Client: The target is a Mycobacterium protein containing the fourth winged-helix domain of elongation factor SelB, and the binder is an 80-residue minibinder.

Target sequence: MPQRLERHARRDVVLARPLPARVDKAVRAIEEWLAAEPFRAPEAAELADLKLGPRELAAAVRAGRLARIADGVVLGPDAFDRAADVLAKLPQPFTVSEARRALGTTRRVAVPLLERLDDRRVTRRAGDGTRTMV

Starting design: MKEKELKELFKYLAELYGKKFAKEFQELMEEADKKTKKKLLEDILKIAEKNKPDEDEKEYYLPYQEAIKIVKKLLKELEQ

In silico complex, binder last:
Amino acid sequence: MPQRLERHARRDVVLARPLPARVDKAVRAIEEWLAAEPFRAPEAAELADLKLGPRELAAAVRAGRLARIADGVVLGPDAFDRAADVLAKLPQPFTVSEARRALGTTRRVAVPLLERLDDRRVTRRAGDGTRTMV
Amino acid sequence: MKEKELKELFKYLAELYGKKFAKEFQELMEEADKKTKKKLLEDILKIAEKNKPDEDEKEYYLPYQEAIKIVKKLLKELEQ
């Protein structure tokens, strides 16, 4: 029986394990960046400076603090909803470049984000590479 | 050489337009006859024309130029 459940010496709902304090602090720094620039995914050097390796990032994703968009690309957990809101305001259909500019980001982020939105059926890619909101 | 060029093309397409797009293109090319390969490559040129890197995307200029160069080379080879 897992120790995270049970009794009332203090009893309540057993909370999910929090991130280690160092990792939590690093993730909060990313959350502040993303609050200002929701689609500015940290670069490899920035993740390294924060000492966020693959294990720490996986923990943050499992905790629901970050979302993995692609290998080496993380955003906030609300990134897909935020992207959908931005892209819905564009003239339809739109190009990768138009999406990138509207999101205020780079192809490194915009391209995999669009492919994830396609997988979620939020967008549909046409044969000419343009996309429409579904 | 041709195989190396195709591998580089798929890499550039993934960077420019997405890994899923590049994989779909690769799979279509592997199964295609000569006429279909020509159409697939011509479609890449149309996509590229609509999706040029912006002036502030200088790190994508080389992949873009190289992708077009490879496609044109492959189209010329198919015309033999």

How does it sit?

Consultant: Binder helix 2 meets the target's Glu115, Asp119 and Arg125, while helix 3 rests against its Asp128. The following loop sets binder Asp54, Asp56 and Glu57 against target Arg100, Arg101 and Arg107. All structures and outcomes here are computed, not measured.

Client: The first round swaps binder residues Leu16Glu/Lys52Asp. The originals make backbone hydrogen bonds to target Arg107 and Ser97, respectively. Is predicted binding increased, decreased or unchanged?

Consultant: Greatly decreased, with no reliable placement on the target. Both swaps add negative charge, which might disturb helix 1 or the already acidic loop.

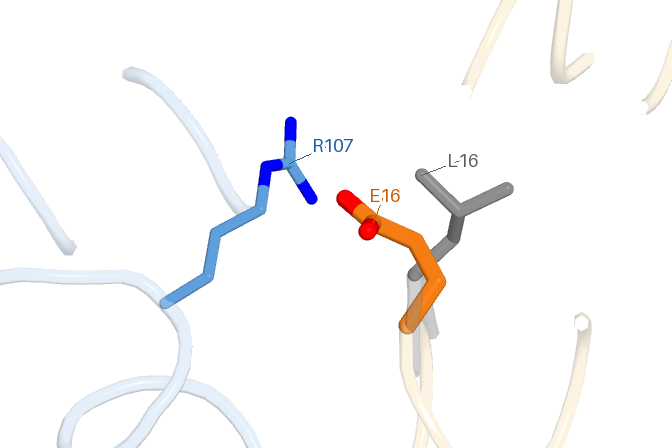
Leu16Glu overlaid on the earlier pose near Arg107, with the old side chain gray, the new one orange and target residues blue. Throughout, dashed lines are the polar contacts of just the one model drawn; a bond that most other predictions lack is treated as absent in the text.

Client: In Ile47His/Asn51Ile, helix 3's Ile47 starts against target Asp128, and Asn51 has a backbone hydrogen bond to target Arg107. Is the target expected to be held less tightly?

Consultant: Yes, far less. His47 still meets Asp128, but Ile51 only grazes Arg107. The lost bond may matter, though either swap could be responsible.

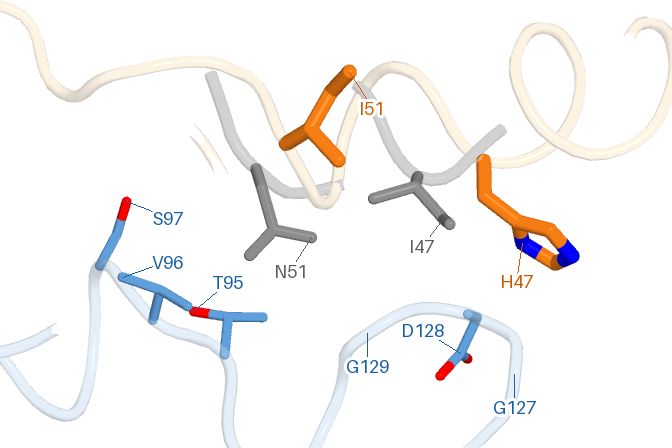
Ile47His/Asn51Ile near target Val96, Ser97 and Asp128.

Client: Ile47Ala/Asp54Glu changes that same isoleucine and the aspartate bridging to target Arg100 and Arg101. The predicted effect?

Consultant: Negative, strongly, and the pose becomes uncertain. Glutamate keeps the charge, so its extra length or the shrunken side chain at 47 may be the trouble.

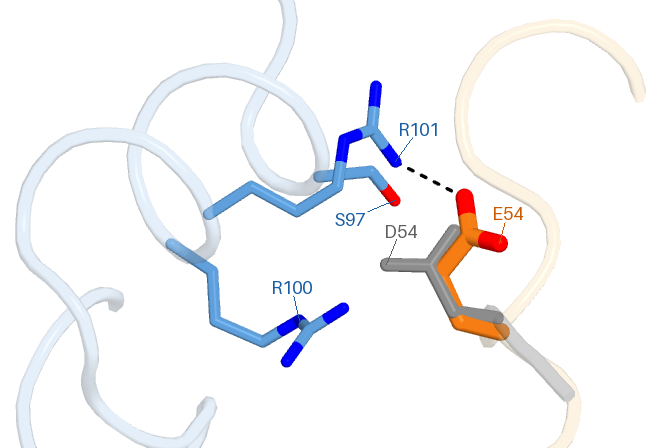
Asp54Glu with target Ser97, Arg100 and Arg101.

Client: Lys50Arg/Asp54Tyr replaces that aspartate and a lysine resting on target Asp128. How do you classify predicted binding?

Consultant: Sharply decreased, without a dependable pose. Tyrosine cannot form the aspartate's salt bridges, a plausible but unisolated cause.

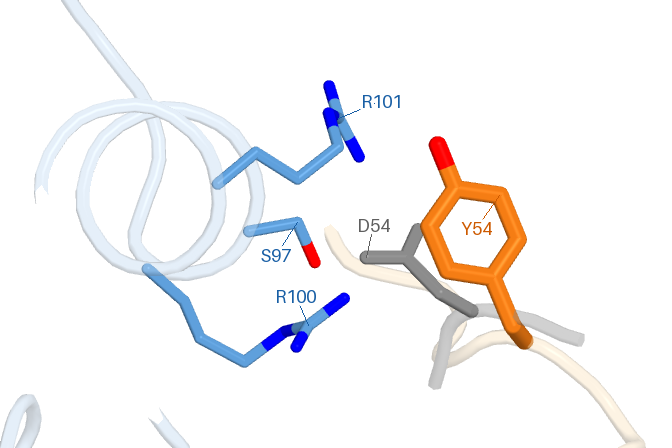
Asp54Tyr overlaid on the earlier pose near target Arg100 and Arg101.

Client: Helix 2's Phe21 lies against target Arg125 and makes a backbone hydrogen bond to target Glu115. Does Phe21Met loosen the modelled binding?

Consultant: No, it tightens it, and this becomes the running best. Met21 keeps the same contacts, so they don't explain the gain. Perhaps a flexible chain fits Arg125 better than a rigid ring.

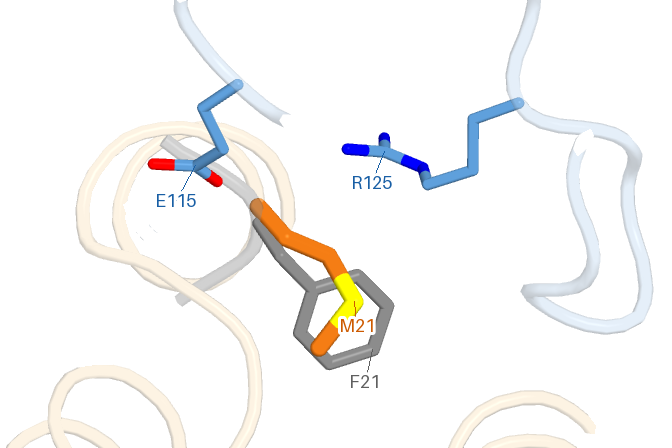
Phe21Met with target Glu115 and Arg125.

Client: Now Glu57Gln/Tyr60Trp. Glu57 forms salt bridges with target Arg100 and Arg107, while helix 4's Tyr60 leans on Arg107 and hydrogen-bonds to the target backbone at Arg108. What's the predicted effect?

Consultant: Very negative, leaving no trustworthy pose. Glutamine lacks the charge, and tryptophan is bulkier and lacks the hydroxyl. Either could unsettle this arginine patch.

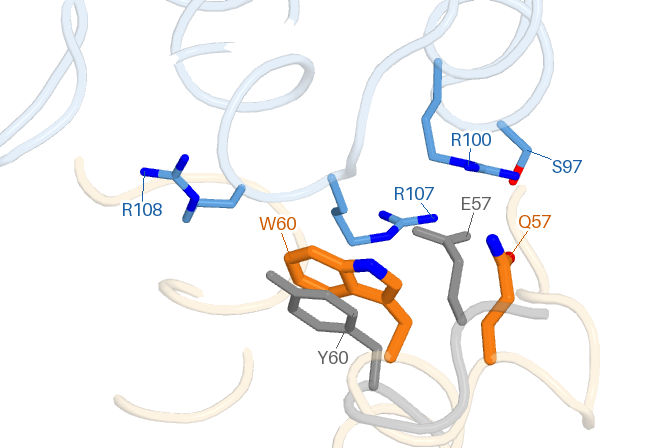
Glu57Gln/Tyr60Trp overlaid on the earlier pose near target Arg100, Arg107 and Arg108.

Client: For Gly18Arg/Lys19Ser, the loop glycine skims target Val111 and Glu115, and Lys19 has a backbone hydrogen bond to Glu115. Does computed binding rise, fall or hold?

Consultant: It falls steeply, and the binder has no clear placement. The turn into helix 2 may need glycine's small size and flexibility, though the serine could contribute.

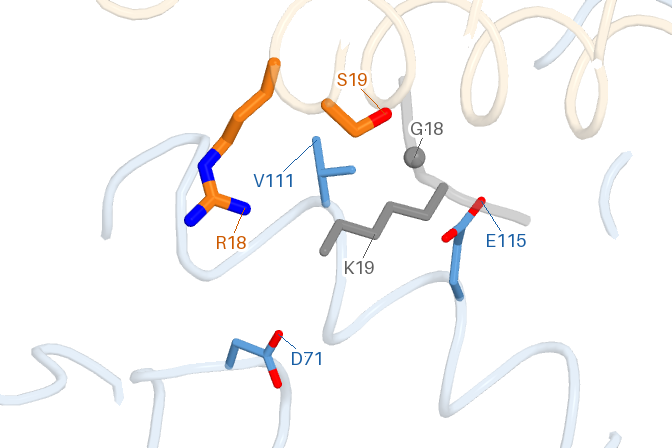
Gly18Arg/Lys19Ser overlaid on the earlier pose near target Val111 and Glu115.

Client: Helix 1's Tyr17 brushes target Arg107, Val111 and Glu115. Is weaker binding expected after Tyr17Phe?

Consultant: Yes, weaker. Phe17 makes the same light contacts, and binder Lys50 gains a salt bridge to target Asp128. The contacts don't explain the loss.

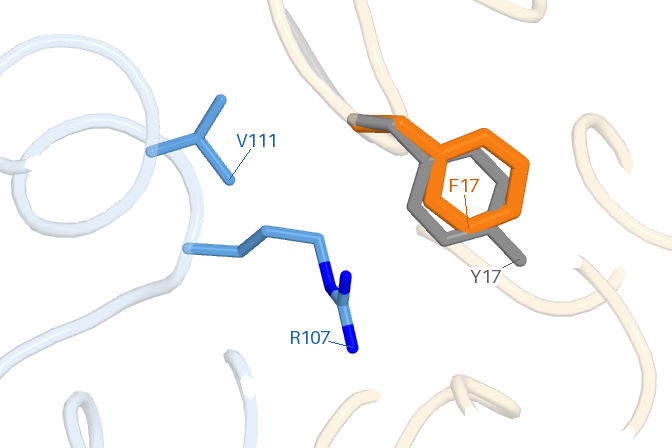
Tyr17Phe with target Arg107 and Val111.

Client: In the running best, Lys50 rests on target Thr130. What's the predicted effect of Lys50Ser?

Consultant: Negative. Ser50 only skims target Thr95 and Asp128, and is probably too short to reach Thr130.

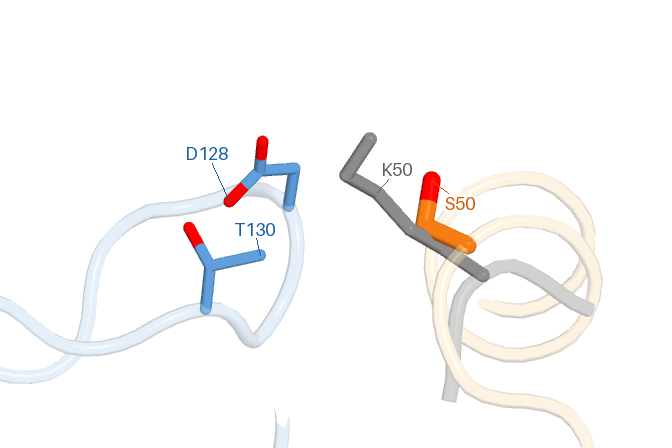
Lys50Ser with target Asp128 and Thr130.

Client: Gly18Tyr/Lys50Arg changes that lysine and the glycine near target Val111 and Glu115. Is predicted binding up, down or level?

Consultant: Far down. Arg50 keeps Thr130 and bridges to Asp128, and Tyr18 meets target Val96, Arg125 and Gly129. However, binder Met21 loses its backbone bond to Glu115, suggesting the new contacts come with a less favorable seating.

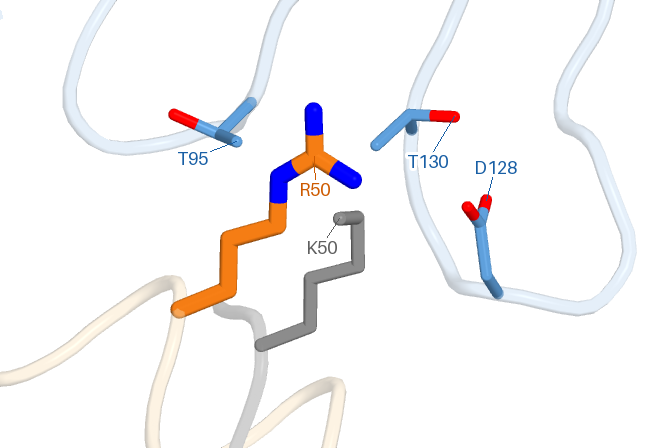
Lys50Arg with target Thr95, Asp128 and Thr130.

Client: Tyr17Phe/Phe25Tyr pairs the lightly touching Tyr17 with helix 2's Phe25, which has no lasting target contact. Is the modelled grip looser?

Consultant: No, tighter, so both swaps join Met21 in the running best. Phe17 keeps its light contacts, Tyr25 grazes target Gly127, and binder Asn51 now nestles against target Val96. Since Tyr17Phe alone does worse, Tyr25 probably helps, but it may depend on the pairing.

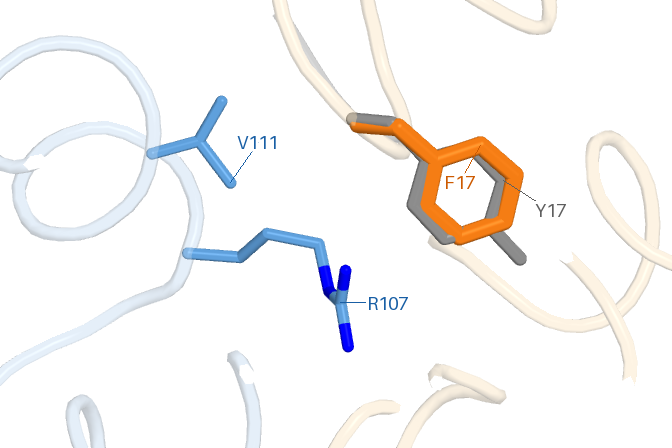
Tyr17Phe with target Arg107 and Val111.

Client: Ile47 now covers target Asp128 and Gly129. What's the expected effect of Ile47Ala by itself?

Consultant: Strongly negative. Ala47 keeps only Asp128, Asn51 leaves Val96, and Met21 loses its Glu115 bond. New contacts from binder Met21, Tyr25 and Lys50 to the target's Gly127–Gly129 stretch don't compensate. Isoleucine's bulk probably sets how helix 3 sits.

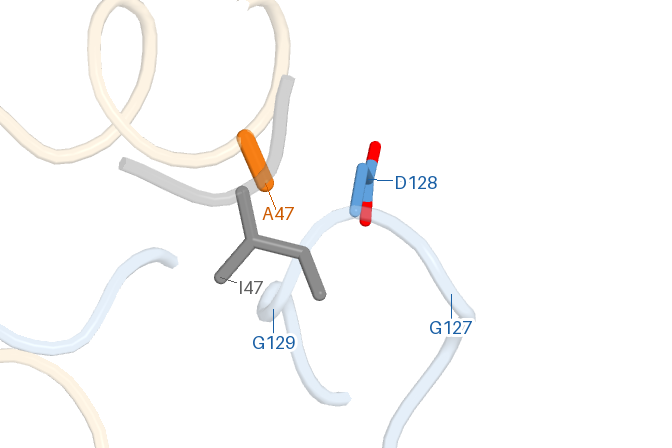
Ile47Ala with target Gly127, Asp128 and Gly129.

Client: Asn51 touches target Val96 and hydrogen-bonds to the backbone of Val96 and Asp128. How do you classify predicted binding after Asn51Ala?

Consultant: Greatly decreased. Ala51 has only a backbone hydrogen bond to target Arg107. Asparagine's amide appears to fasten helix 3 to the target backbone, which neither alanine nor the earlier isoleucine can do with its side chain.

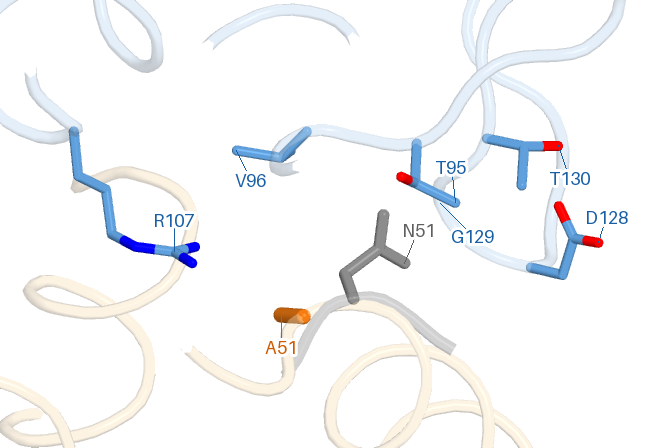
Asn51Ala with target Val96, Arg107 and Asp128.

Client: Helix 1's Glu15 just brushes target Arg107. Is a weaker hold predicted with Glu15Met?

Consultant: No, about the same, and the running best stays. Met15 makes no lasting contact, and Asn51 no longer presses on Val96. Position 15 seems peripheral.

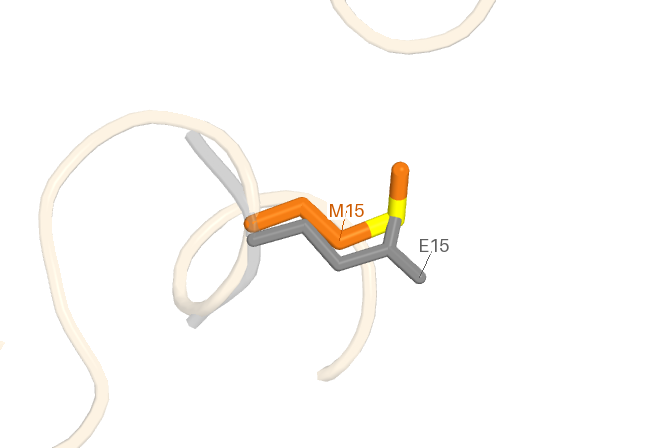
Glu15Met, with no target residue close enough to draw.

Client: Helix 3's Asp43 has no stable target contact. What's the computed effect of Asp43Phe?

Consultant: Heavily negative. Phe43 lands on target Gly127 and Asp128, Met21 reaches Gly129, and Tyr25 bonds to Gly127's backbone. But Met21 loses its Glu115 bond, Ile47 leaves Gly129, and Lys50 leaves Thr130. The ring likely wedges the binder out of position.

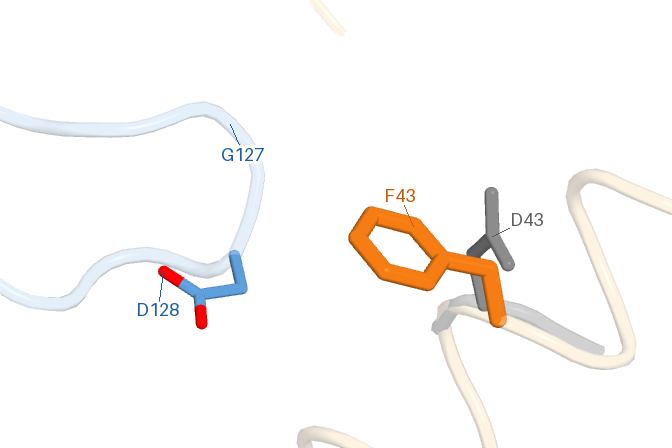
Asp43Phe near target Gly127 and Asp128, with the old binder overlaid on the new pose.

Client: In Pro53His/Asp56Tyr, the loop proline rests on target Arg107 and the aspartate bridges to target Arg100. Is predicted binding increased, decreased or unchanged?

Consultant: Much decreased, with no settled pose. Losing proline's rigidity, aspartate's charge or both could explain it.

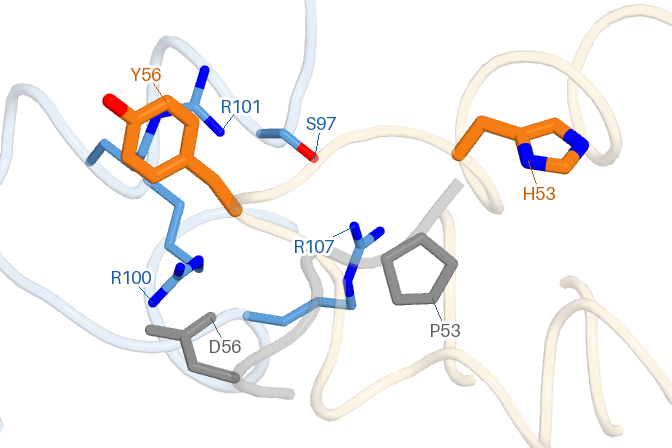
Pro53His/Asp56Tyr overlaid on the earlier pose near target Arg100 and Arg107.

Client: Which design is best overall?

Consultant: The one carrying Tyr17Phe/Phe21Met/Phe25Tyr. It is predicted to bind far better than the start, with a confidently modelled interface.

Final design: MKEKELKELFKYLAELFGKKMAKEYQELMEEADKKTKKKLLEDILKIAEKNKPDEDEKEYYLPYQEAIKIVKKLLKELEQ

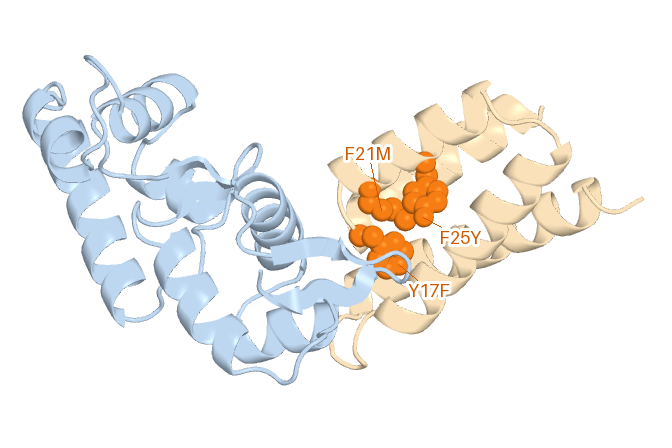
The final complex, with the target pale blue, the binder pale orange and the changed side chains as orange spheres.

Client: So what does this target want from a binder?

Consultant: On helix 3, the predictions favor bulky Ile47 over target Asp128 and Gly129, long Lys50 on Thr130, and Asn51's amide bonded to the target backbone. Shortening any of these alone lowers predicted binding.

On helix 2, they favor flexible Met21 against target Arg125, with binder positions 19 to 21 making backbone bonds to Glu115. Binder Lys20 and Glu24 keep salt bridges to Asp119 and Arg125, though neither is varied. Phe17 is favored only alongside Tyr25.

The target's Arg100, Arg101 and Arg107 appear to want the acidic binder loop of Asp54, Asp56 and Glu57, supported by Pro53 and Tyr60, although that evidence comes from paired swaps.

The predictions argue against a ring at binder position 43 and, less certainly, large side chains at 18 or stripping the loop's charge. Extra contacts are no gain when they appear to displace the established ones.